Target (DUF4286 family protein, from Bacteria): MSLYYIISCDAVPGEEENLDEFLSQRAVPFWVSQPGVRAVQVLGTILSDDSKRLIIIEVADLEDLERIQAQREHRHLRRQLLAYAGHATSQIYYTVAFVSAP
Starting antibody Fv, VH then VL, each chain numbered sequentially: VH: QVQLLQSGAELVRPGSSVKISCKASGYTFTNFVMHWVKQRPGQGLEWIGQIYLKRGRIHYNGNFRDKATLTADKSSSTAYMHLSSLTSEDSAVYFCARHLQLYGPFAYWGQGTLVTVSA VL: DIQMTQSPASLSVSVGETVTITCRASENIYASLIWYQQKQGKSPQLLVYAARRLADGVPSRFSGSGSGTQYSLKINSLQSEDFGSYYCQHSYKRPYTFGAGTKLEIK

Here is the predicted structure of the unmutated complex.
């Protein structure tokens, strides 16, 4: 079963496009290229303020996540995020239940 | 299915202008960024700029800021590129393109519009 | 602007051979590297994105690799439909520049 590293952040007002481009075109390629990463999603909101973003990174295990987080490139991308987004929070999740629809 | 259908070939004189259209179908037009790309014969691909109606944002490659103007019409789901003060250097095939998802690589391309600038 | 240096400019090879095309970025692009195939007279077609991810429908004989500033596209066991031009592109920051291209021709 995968672990899910989930980051929540809010775009600085006026930086919404730059945040989305950063997340989609810089952060996602970095994460998905790393051994042990199975998928990366970036989600926005509808029917509310269009400033919130949720980044969901599916990893094989904690060792893979820790190795990636120790990289200089990860620190650089984290610093870049702060140019476009306010305080980011993150958590590591495991699956309690999953069933796909037919 | 996502489709991008461009206007036909143009033969124009130096100093004139041309407006190329790119009609989108198969998706919610305003939700996706539309890109434009130039390809000169024997030379590679060059990114011109992008337009994003949802956010009202347009970005240009600096090399095209005084050459290209990007617009779009929501009601017809059509993007336009206006090229002004044409010279022989503007003779090329011009493509519109859309990302695979909301962002990312260009997965959907128009068929290209040949612009030929000659006497 | 980020410059993309693609090599070789052309290759003449036979069906069944394996080729490698390289692309170097002038700065770290963090795997934001895309490969396109373009057949004569056609639009570019997406092959690889995020350096290593094959687009849907792309045969497994294609593979992408690399990190930092150095990236490669490998085509194993070439088929007749693989001849054409190949371009890398970065999507790291505007402007999104392309490599000069590699023309792959039948020997």
């Amino acid at each position: 079963m995968s672990l899910y590293y989930i980051i929540s952040c809010d775009a600085v007002p006026g930086e919404e496009e730059n945040l989305d481009e950063f997340l989609s075109q810089r952060a996602v390629p970095f994460w998905v290229s790393q051994p042990g990463v199975r998928a990366v999603q970036v989600l926005g909101t509808i029917l509310s303020d269009d400033s919130k973003r949720l980044i969901i990174i599916e990893v094989a295990d904690l060792e893979d996540l820790e190795r990636i987080q120790a990289q200089r490139e990860h620190r650089h991308l984290r610093r870049q995020l702060l140019a476009y987004a306010g305080h980011a929070t993150s958590q590591i999740y495991y699956t309690v239940a999953f069933v796909s629809a037919p | 299915q996502v489709q991008l259908l461009q206007s036909g070939a143009e033969l124009v004189r130096p100093g004139s202008s041309v407006k190329i259209s790119c009609k989108a179908s198969g998706y919610t037009f305003t939700n996706f960024v539309m890109h434009w790309v130039k390809q000169r014969p024997g030379q590679g691909l060059e990114w011109i700029g992008q337009i994003y109606l949802k956010r009202g944002r347009i970005h240009y490659n600096g090399n095209f800021r005084d050459k290209a103007t990007l617009t779009a019409d929501k009601s017809s789901s059509t993007a336009y590129m206006h090229l002004s003060s044409l010279t022989s250097e503007d003779s090329a095939v011009y493509f519109c393109a859309r990302h695979l998802q909301l962002y990312g690589p260009f997965a959907y391309w128009g068929q290209g519009t040949l612009v030929t600038v000659s006497a | 602007d980020i410059q993309m240096t693609q090599s070789p400019a052309s290759l003449s090879v036979s069906v069944g051979e394996t080729v490698t095309i390289t692309c170097r970025a002038s700065e770290n692009i963090y795997a934001s590297l895309i490969w396109y195939q373009q057949k004569q007279g056609k639009s570019p077609q997406l092959l690889v994105y995020a350096a290593r991810r094959l687009a849907d429908g792309v045969p497994s004989r294609f593979s992408g690799s690399g990190s930092g500033t150095q990236y490669s596209l490998k085509i194993n066991s070439l088929q007749s439909e693989d001849f054409g031009s190949y371009y890398c592109q970065h999507s790291y920051k505007r402007p999104y520049t392309f490599g000069a291209g590699t023309k792959l021709e039948i020997k």

Every structure and every outcome below was computed by a structure prediction model; nothing was measured in a laboratory.

## Design 1: VL S91G

The first swap was S91G in the third CDR loop of VL. In the starting design, the reference here, the backbone of S91 hydrogen-bonded to target Q25.

The predicted effect was positive, and S91G was carried into the reference. The contacts do not explain it: G91 sat only loosely near Q25, and VH Y103 and VL Y96 also lost contacts with that residue. Glycine's small size may suit this crowded spot.

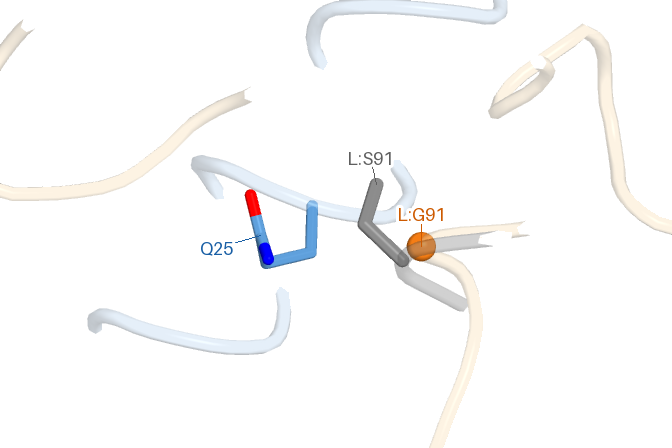
VL S91G beside target Q25, with the old side chain in gray, the new one in orange and the target in blue. Dashes in these pictures mark polar contacts in a single prediction; a bond that most other predictions lack is treated as absent in the text.

## Design 2: VH N31Q, VH H99G, VL Y96L

Three swaps came together. VH N31, in the first CDR loop, had no lasting contact with the target. VH H99 and VL Y96, both in third CDR loops, touched target Q25 only lightly.

This combination was predicted to be strongly deleterious, and the reference stayed as it was. The model found no reliable placement for the altered antibody, so there were no new contacts to read. The loss cannot be assigned to any one of the three.

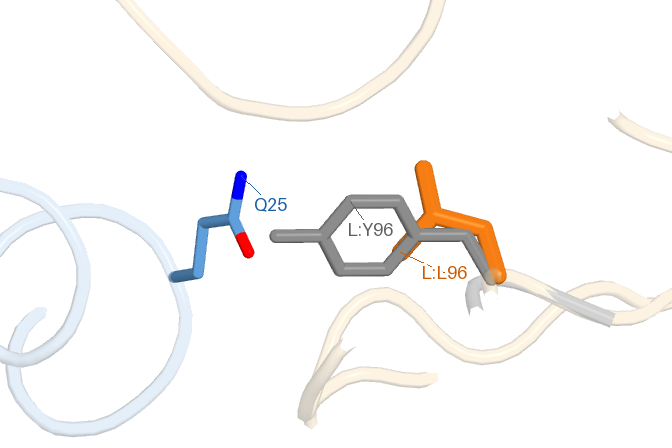
VL Y96L, shown with target Q25.

## Design 3: VL Y30T, VL R52H, VL Y92I

All three swaps were in VL. Y30 lay against target F30, E73, H76 and L77 and shared a backbone hydrogen bond with F30. R52 packed on target S33 and hydrogen-bonded to its backbone. Y92 covered target R26, bonded to it through its backbone, and hydrogen-bonded to Q80.

The predicted effect was strongly negative, so the reference was kept. T30 reached only target R26 and E73, H52 packed on V32 and S33, and I92 kept only its packing on R26. Losing two aromatic rings and several hydrogen bonds probably cost more than the contacts gained elsewhere, including a salt bridge from VH K54 to target D50.

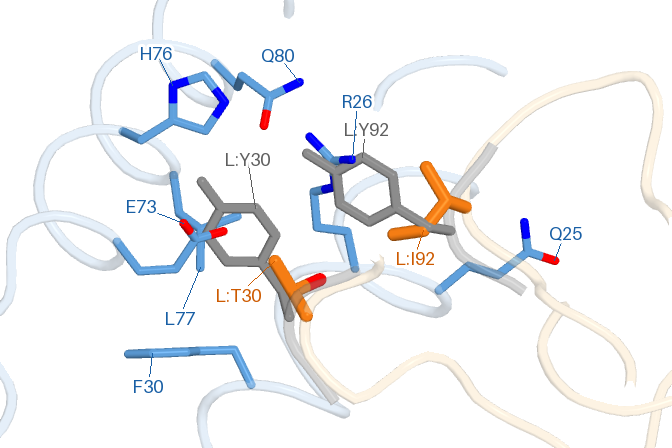
VL Y30T and Y92I, with target Q25, R26, F30, E73, H76, L77 and Q80.

## Design 4: VH F106L, VL R53I

VH F106, in the third CDR loop, made no lasting contact with the target. VL R53, in the second, only brushed target V32.

The pair was predicted to be beneficial, and both swaps joined the reference. I53 now packed on target V32, while L106 still touched nothing on the target. A greasy side chain against valine is a plausible reason for the gain, though F106L came with it. VH R55 also picked up packing on target E17, and VH R57 a hydrogen bond to N18.

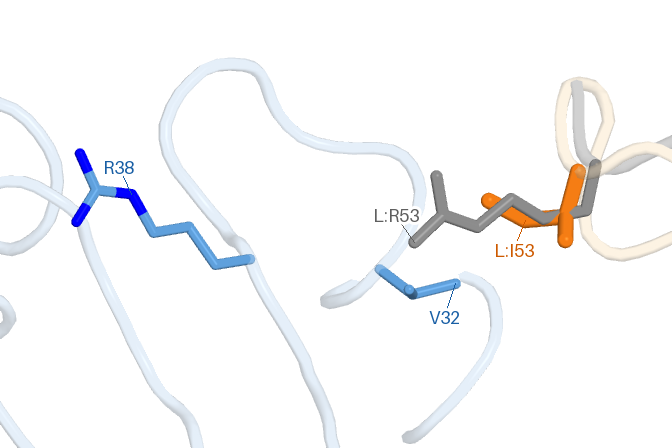
VL R53I near target V32 and R38.

## Design 5: VH H99T, VH L102R, VL I29L

Of these three residues, only VH H99 came near the target, with a light touch on Q25. VH L102, in the same loop, and VL I29, in the first CDR loop, had no lasting contact.

Together they were predicted to be beneficial, and all three were carried forward. None of the new side chains held on to the target, so direct contacts do not explain the result. Elsewhere, VH R55 formed salt bridges with target D20 and D50, while VH Y52 lost its packing on E17. No single swap can take the credit.

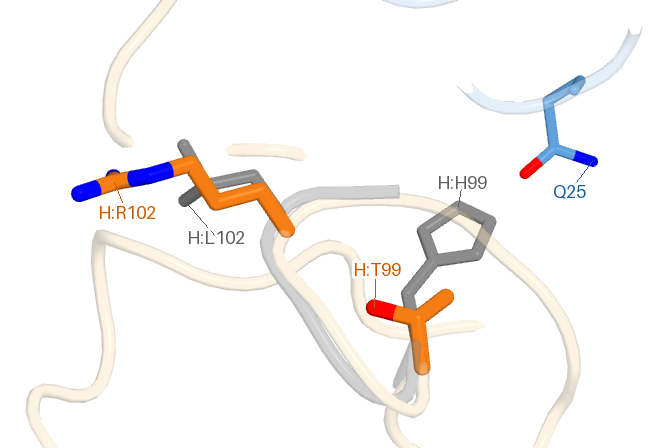
VH H99T and L102R, with target Q25.

## Design 6: VH Y103R

VH Y103, in the third CDR loop, packed across target E17, D20, E21, S24 and Q25. This design changed it alone.

The predicted effect was negative, leaving the reference unchanged. R103 gained a salt bridge with target D20 but packed only on D20 and S24, and VH R55 lost its own salt bridge with D20. The new charge pair probably did not make up for the lost aromatic surface.

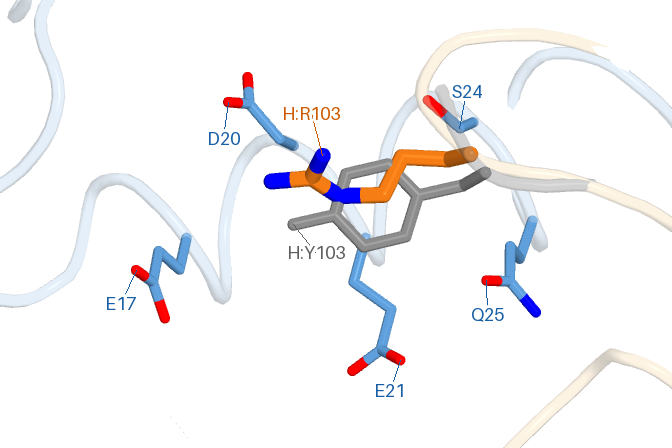
VH Y103R among target E17, D20, E21, S24 and Q25.

## Design 7: VH Y103H

The same tyrosine was changed again, this time to histidine, with the same five target residues around it.

The swap was predicted to be neutral and was not carried forward. H103 kept its packing on target D20, E21, S24 and Q25, losing only E17, which VH Y52 now covered. Histidine is also an aromatic ring, which may be why it held its place better than arginine did.

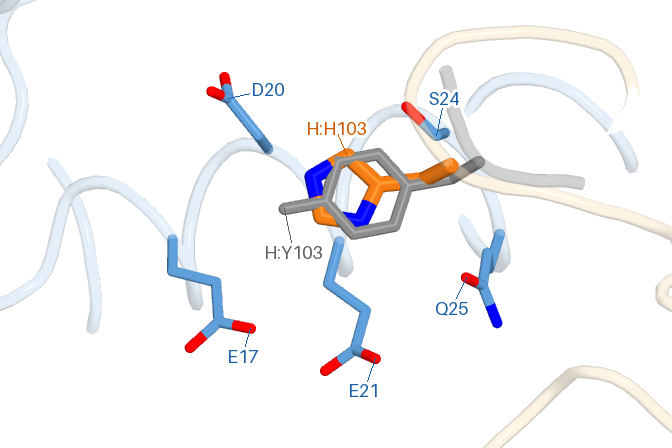
VH Y103H, drawn with target E17, D20, E21, S24 and Q25.

## Design 8: VH R57S, VH G104V, VL Y96D

VH R57, in the second CDR loop, packed on target E17 and formed a salt bridge with it. The backbone of VH G104 hydrogen-bonded to target Q25. VL Y96 by now hydrogen-bonded to target E21.

As a set, these swaps were predicted to be strongly deleterious, and none was kept. S57 retained a hydrogen bond to E17 but no salt bridge, V104 packed on Q25 without the backbone bond, and D96 lost the target altogether. Removing a positive charge and adding a negative one beside an acidic surface likely hurt, though the shares cannot be separated.

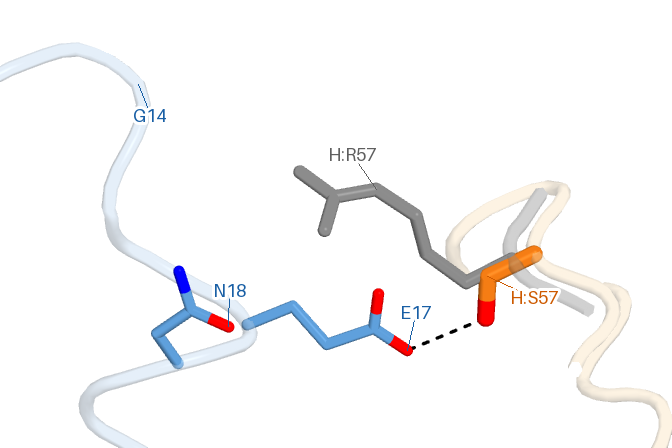
VH R57S and target G14, E17 and N18.

## Design 9: VL G91T, VL R94S

Both swaps were in the third CDR loop of VL. The backbone of G91 hydrogen-bonded to target Q25, and R94 formed a salt bridge with target E21.

The predicted effect was negative, and the reference stood. T91 packed on Q25 but gave up the backbone bond, and S94 touched nothing steadily. The lost charge pair with E21 is a likely contributor, since serine carries no charge.

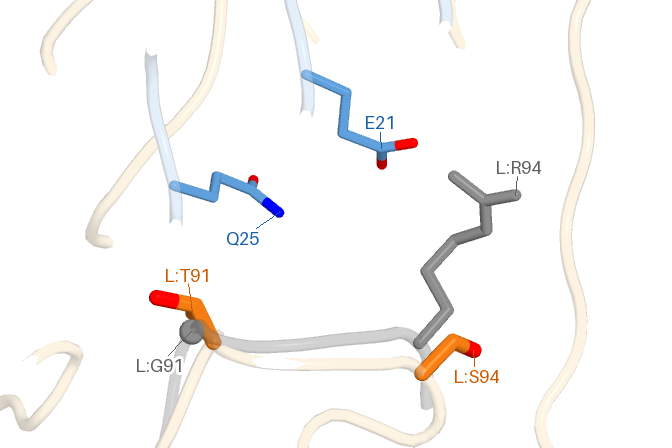
VL G91T and R94S, with target E21 and Q25.

## Design 10: VH Y103F, VH G104L, VL R94S

VH Y103 packed on its five target residues, the backbone of VH G104 bonded to target Q25, and VL R94 paired with target E21.

This trio was predicted to be deleterious, so the reference did not change. F103 kept all its packing except that on E17, and L104 kept the backbone bond and added packing on Q25. S94 again had no steady contact. The missing charge at position 94 may account for part of the loss, but three swaps were mixed here.

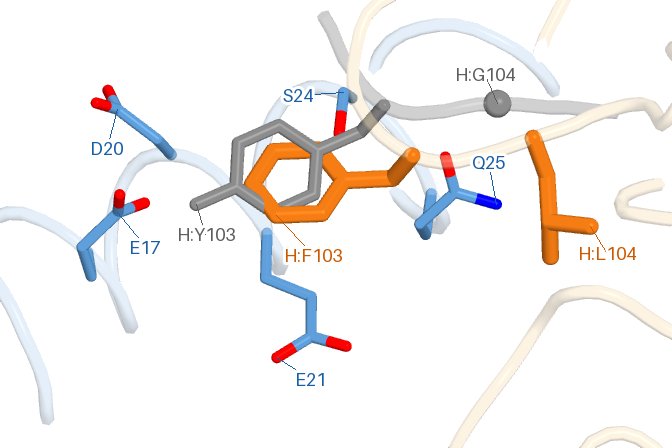
VH Y103F and G104L against target E17, D20, E21, S24 and Q25.

## Design 11: VH R55Y, VL R94K

VH R55, in the second CDR loop, packed on target E17 and formed salt bridges with D20 and D50, but also sat close to the like charge of target R53. VL R94 held its salt bridge with target E21.

The two swaps together were predicted to be neutral, and neither was adopted. Y55 packed on target E16 and E17 and hydrogen-bonded to D20 and R53. K94 kept the salt bridge with E21, as expected of another positive side chain.

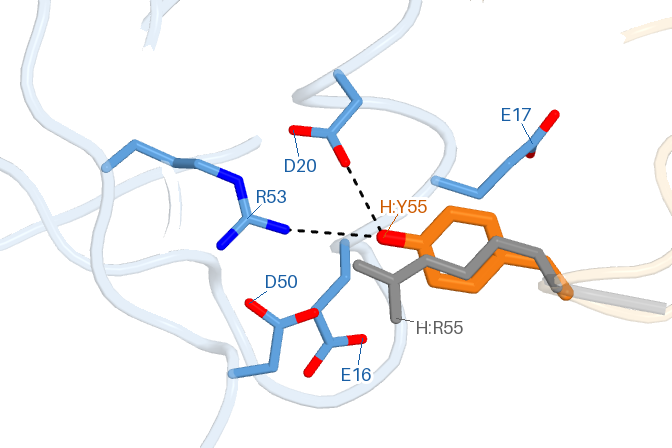
VH R55Y and target E16, E17, D20, D50 and R53.

## Design 12: VH R57E, VL R94E

Two arginines were swapped for glutamate. VH R57 had its salt bridge with target E17, VL R94 its salt bridge with target E21.

The predicted effect was strongly negative, and the reference remained. The model gave no trustworthy placement, so no new contacts can be described. Repulsion between the new acids and the target's own is the likely reason.

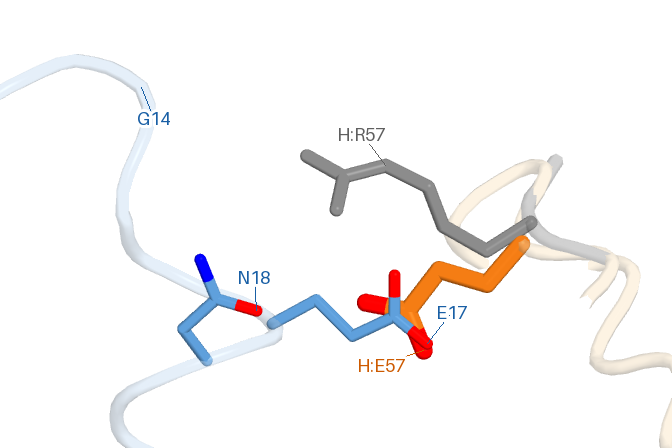
VH R57E, laid onto the earlier design's pose, near target G14, E17 and N18.

## Design 13: VL Y30H, VL G91F

VL Y30 packed on target F30, E73, H76 and L77, with hydrogen bonds to F30 and H76. The backbone of VL G91 bonded to target Q25.

This pair was predicted to be deleterious and was set aside. H30 packed on and hydrogen-bonded to E73 alone, while F91 kept the backbone bond and added packing on Q25. Tyrosine's larger ring probably covers this patch better, though G91F may also have contributed.

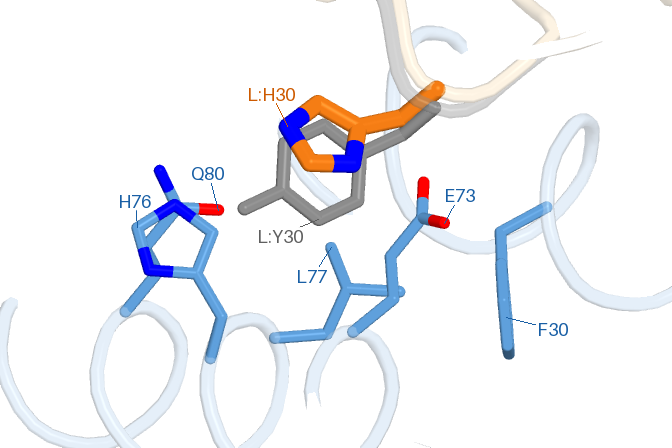
VL Y30H, with target F30, E73, H76, L77 and Q80.

## Design 14: VH G104T, VL Y92F, VL K93S

The backbone of VH G104 bonded to target Q25. VL Y92 packed on target R26, bonded to it through its backbone, and hydrogen-bonded to Q80. VL K93 barely met R26.

The predicted effect was negative; the reference was retained. T104 packed on target S24 and Q25 but lost the backbone bond. F92 kept everything at R26 but not the bond to Q80, as phenylalanine has no hydroxyl. S93 was as marginal as K93. The cost cannot be divided among them.

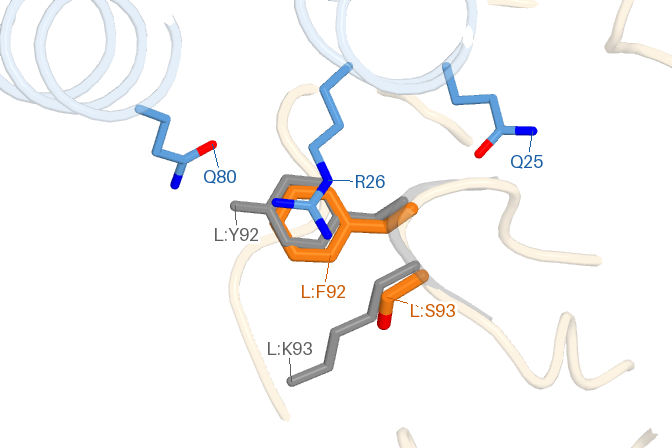
VL Y92F and K93S beside target Q25, R26 and Q80.

## Design 15: VH R102L, VL I53R, VL Y96L

Two of these swaps restored starting residues: VH R102, without lasting contact, and VL I53, packed on target V32. The third changed VL Y96, which hydrogen-bonded to target E21.

Together they were predicted to be strongly deleterious, and the reference held. L102 still met nothing, R53 still packed on V32, and L96 only grazed Q25. Leucine cannot replace tyrosine's hydrogen bond, which may explain part of the drop.

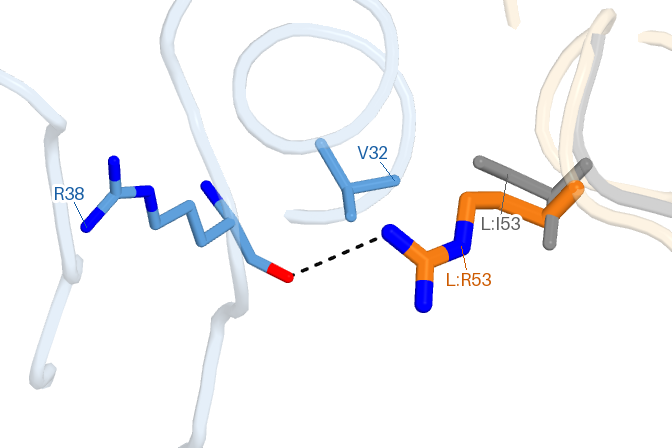
VL I53R, with target V32 and R38.

## Design 16: VL S32Y

VL S32, in the first CDR loop, packed on target P29 and hydrogen-bonded to the backbone of Q25. It was changed alone.

The swap was predicted to be strongly deleterious and was dropped. Y32 packed on target Q25 and R26 but lost both original contacts, and VH Q50 and Y103 lost some of theirs. Tyrosine is probably too bulky here.

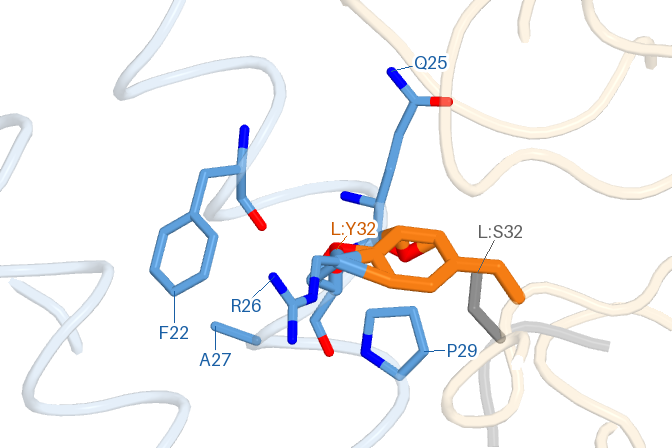
VL S32Y among target F22, Q25, R26, A27 and P29.

## Design 17: VL A50M

VL A50, in the second CDR loop, packed on target P29. It too was changed alone.

The predicted effect was negative, so the reference was not updated. M50 reached more of the target, packing on V28, P29 and V32, yet VL Y30 lost its hydrogen bond to H76 and VL R52 its bond to the backbone of S33. The longer side chain may have disturbed these neighbours.

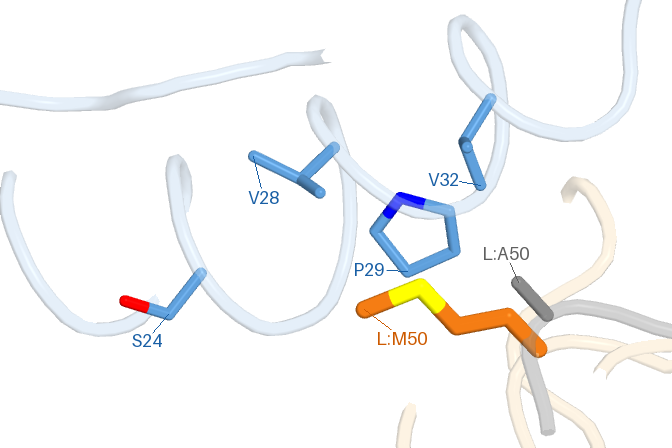
VL A50M, with target S24, V28, P29 and V32.

## The overall best

The best design was the reference set at design 5, predicted to be far better than the start. It carries VH H99T, L102R and F106L, and VL I29L, R53I and S91G.

Final Fv, VH then VL: VH: QVQLLQSGAELVRPGSSVKISCKASGYTFTNFVMHWVKQRPGQGLEWIGQIYLKRGRIHYNGNFRDKATLTADKSSSTAYMHLSSLTSEDSAVYFCARTLQRYGPLAYWGQGTLVTVSA VL: DIQMTQSPASLSVSVGETVTITCRASENLYASLIWYQQKQGKSPQLLVYAARILADGVPSRFSGSGSGTQYSLKINSLQSEDFGSYYCQHGYKRPYTFGAGTKLEIK

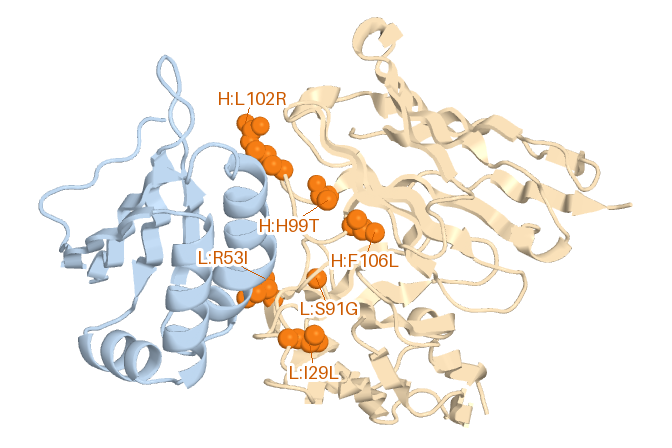
The whole final complex, with the target in pale blue, the binder in pale orange and the side chains that differ from the start as orange spheres.

## What this target wants from a binder

The predictions favor positive charge facing the target's acids. VH R57 meets E17 and VL R94 meets E21; designs with serine or glutamate at either position fared worse, always alongside other swaps, while lysine at 94 was tolerated. VH R55 pairs with D20 and D50, though tyrosine also served.

They favor an aromatic ring at VH 103: histidine matched tyrosine, arginine did not. VL Y30, Y92 and Y96 also look worth keeping, since every design that changed them lost ground, but never in isolation.

Small residues suit the tight places. VL S32 and A50 each did worse when enlarged alone, and glycine at VL 91 beat serine. VH G104 is probably best left as glycine. At VL 53, isoleucine against V32 looks favorable, though it was never tested alone.

What to avoid is acid facing E17 or E21, and bulk at VL 32 or 50, even where it adds contacts.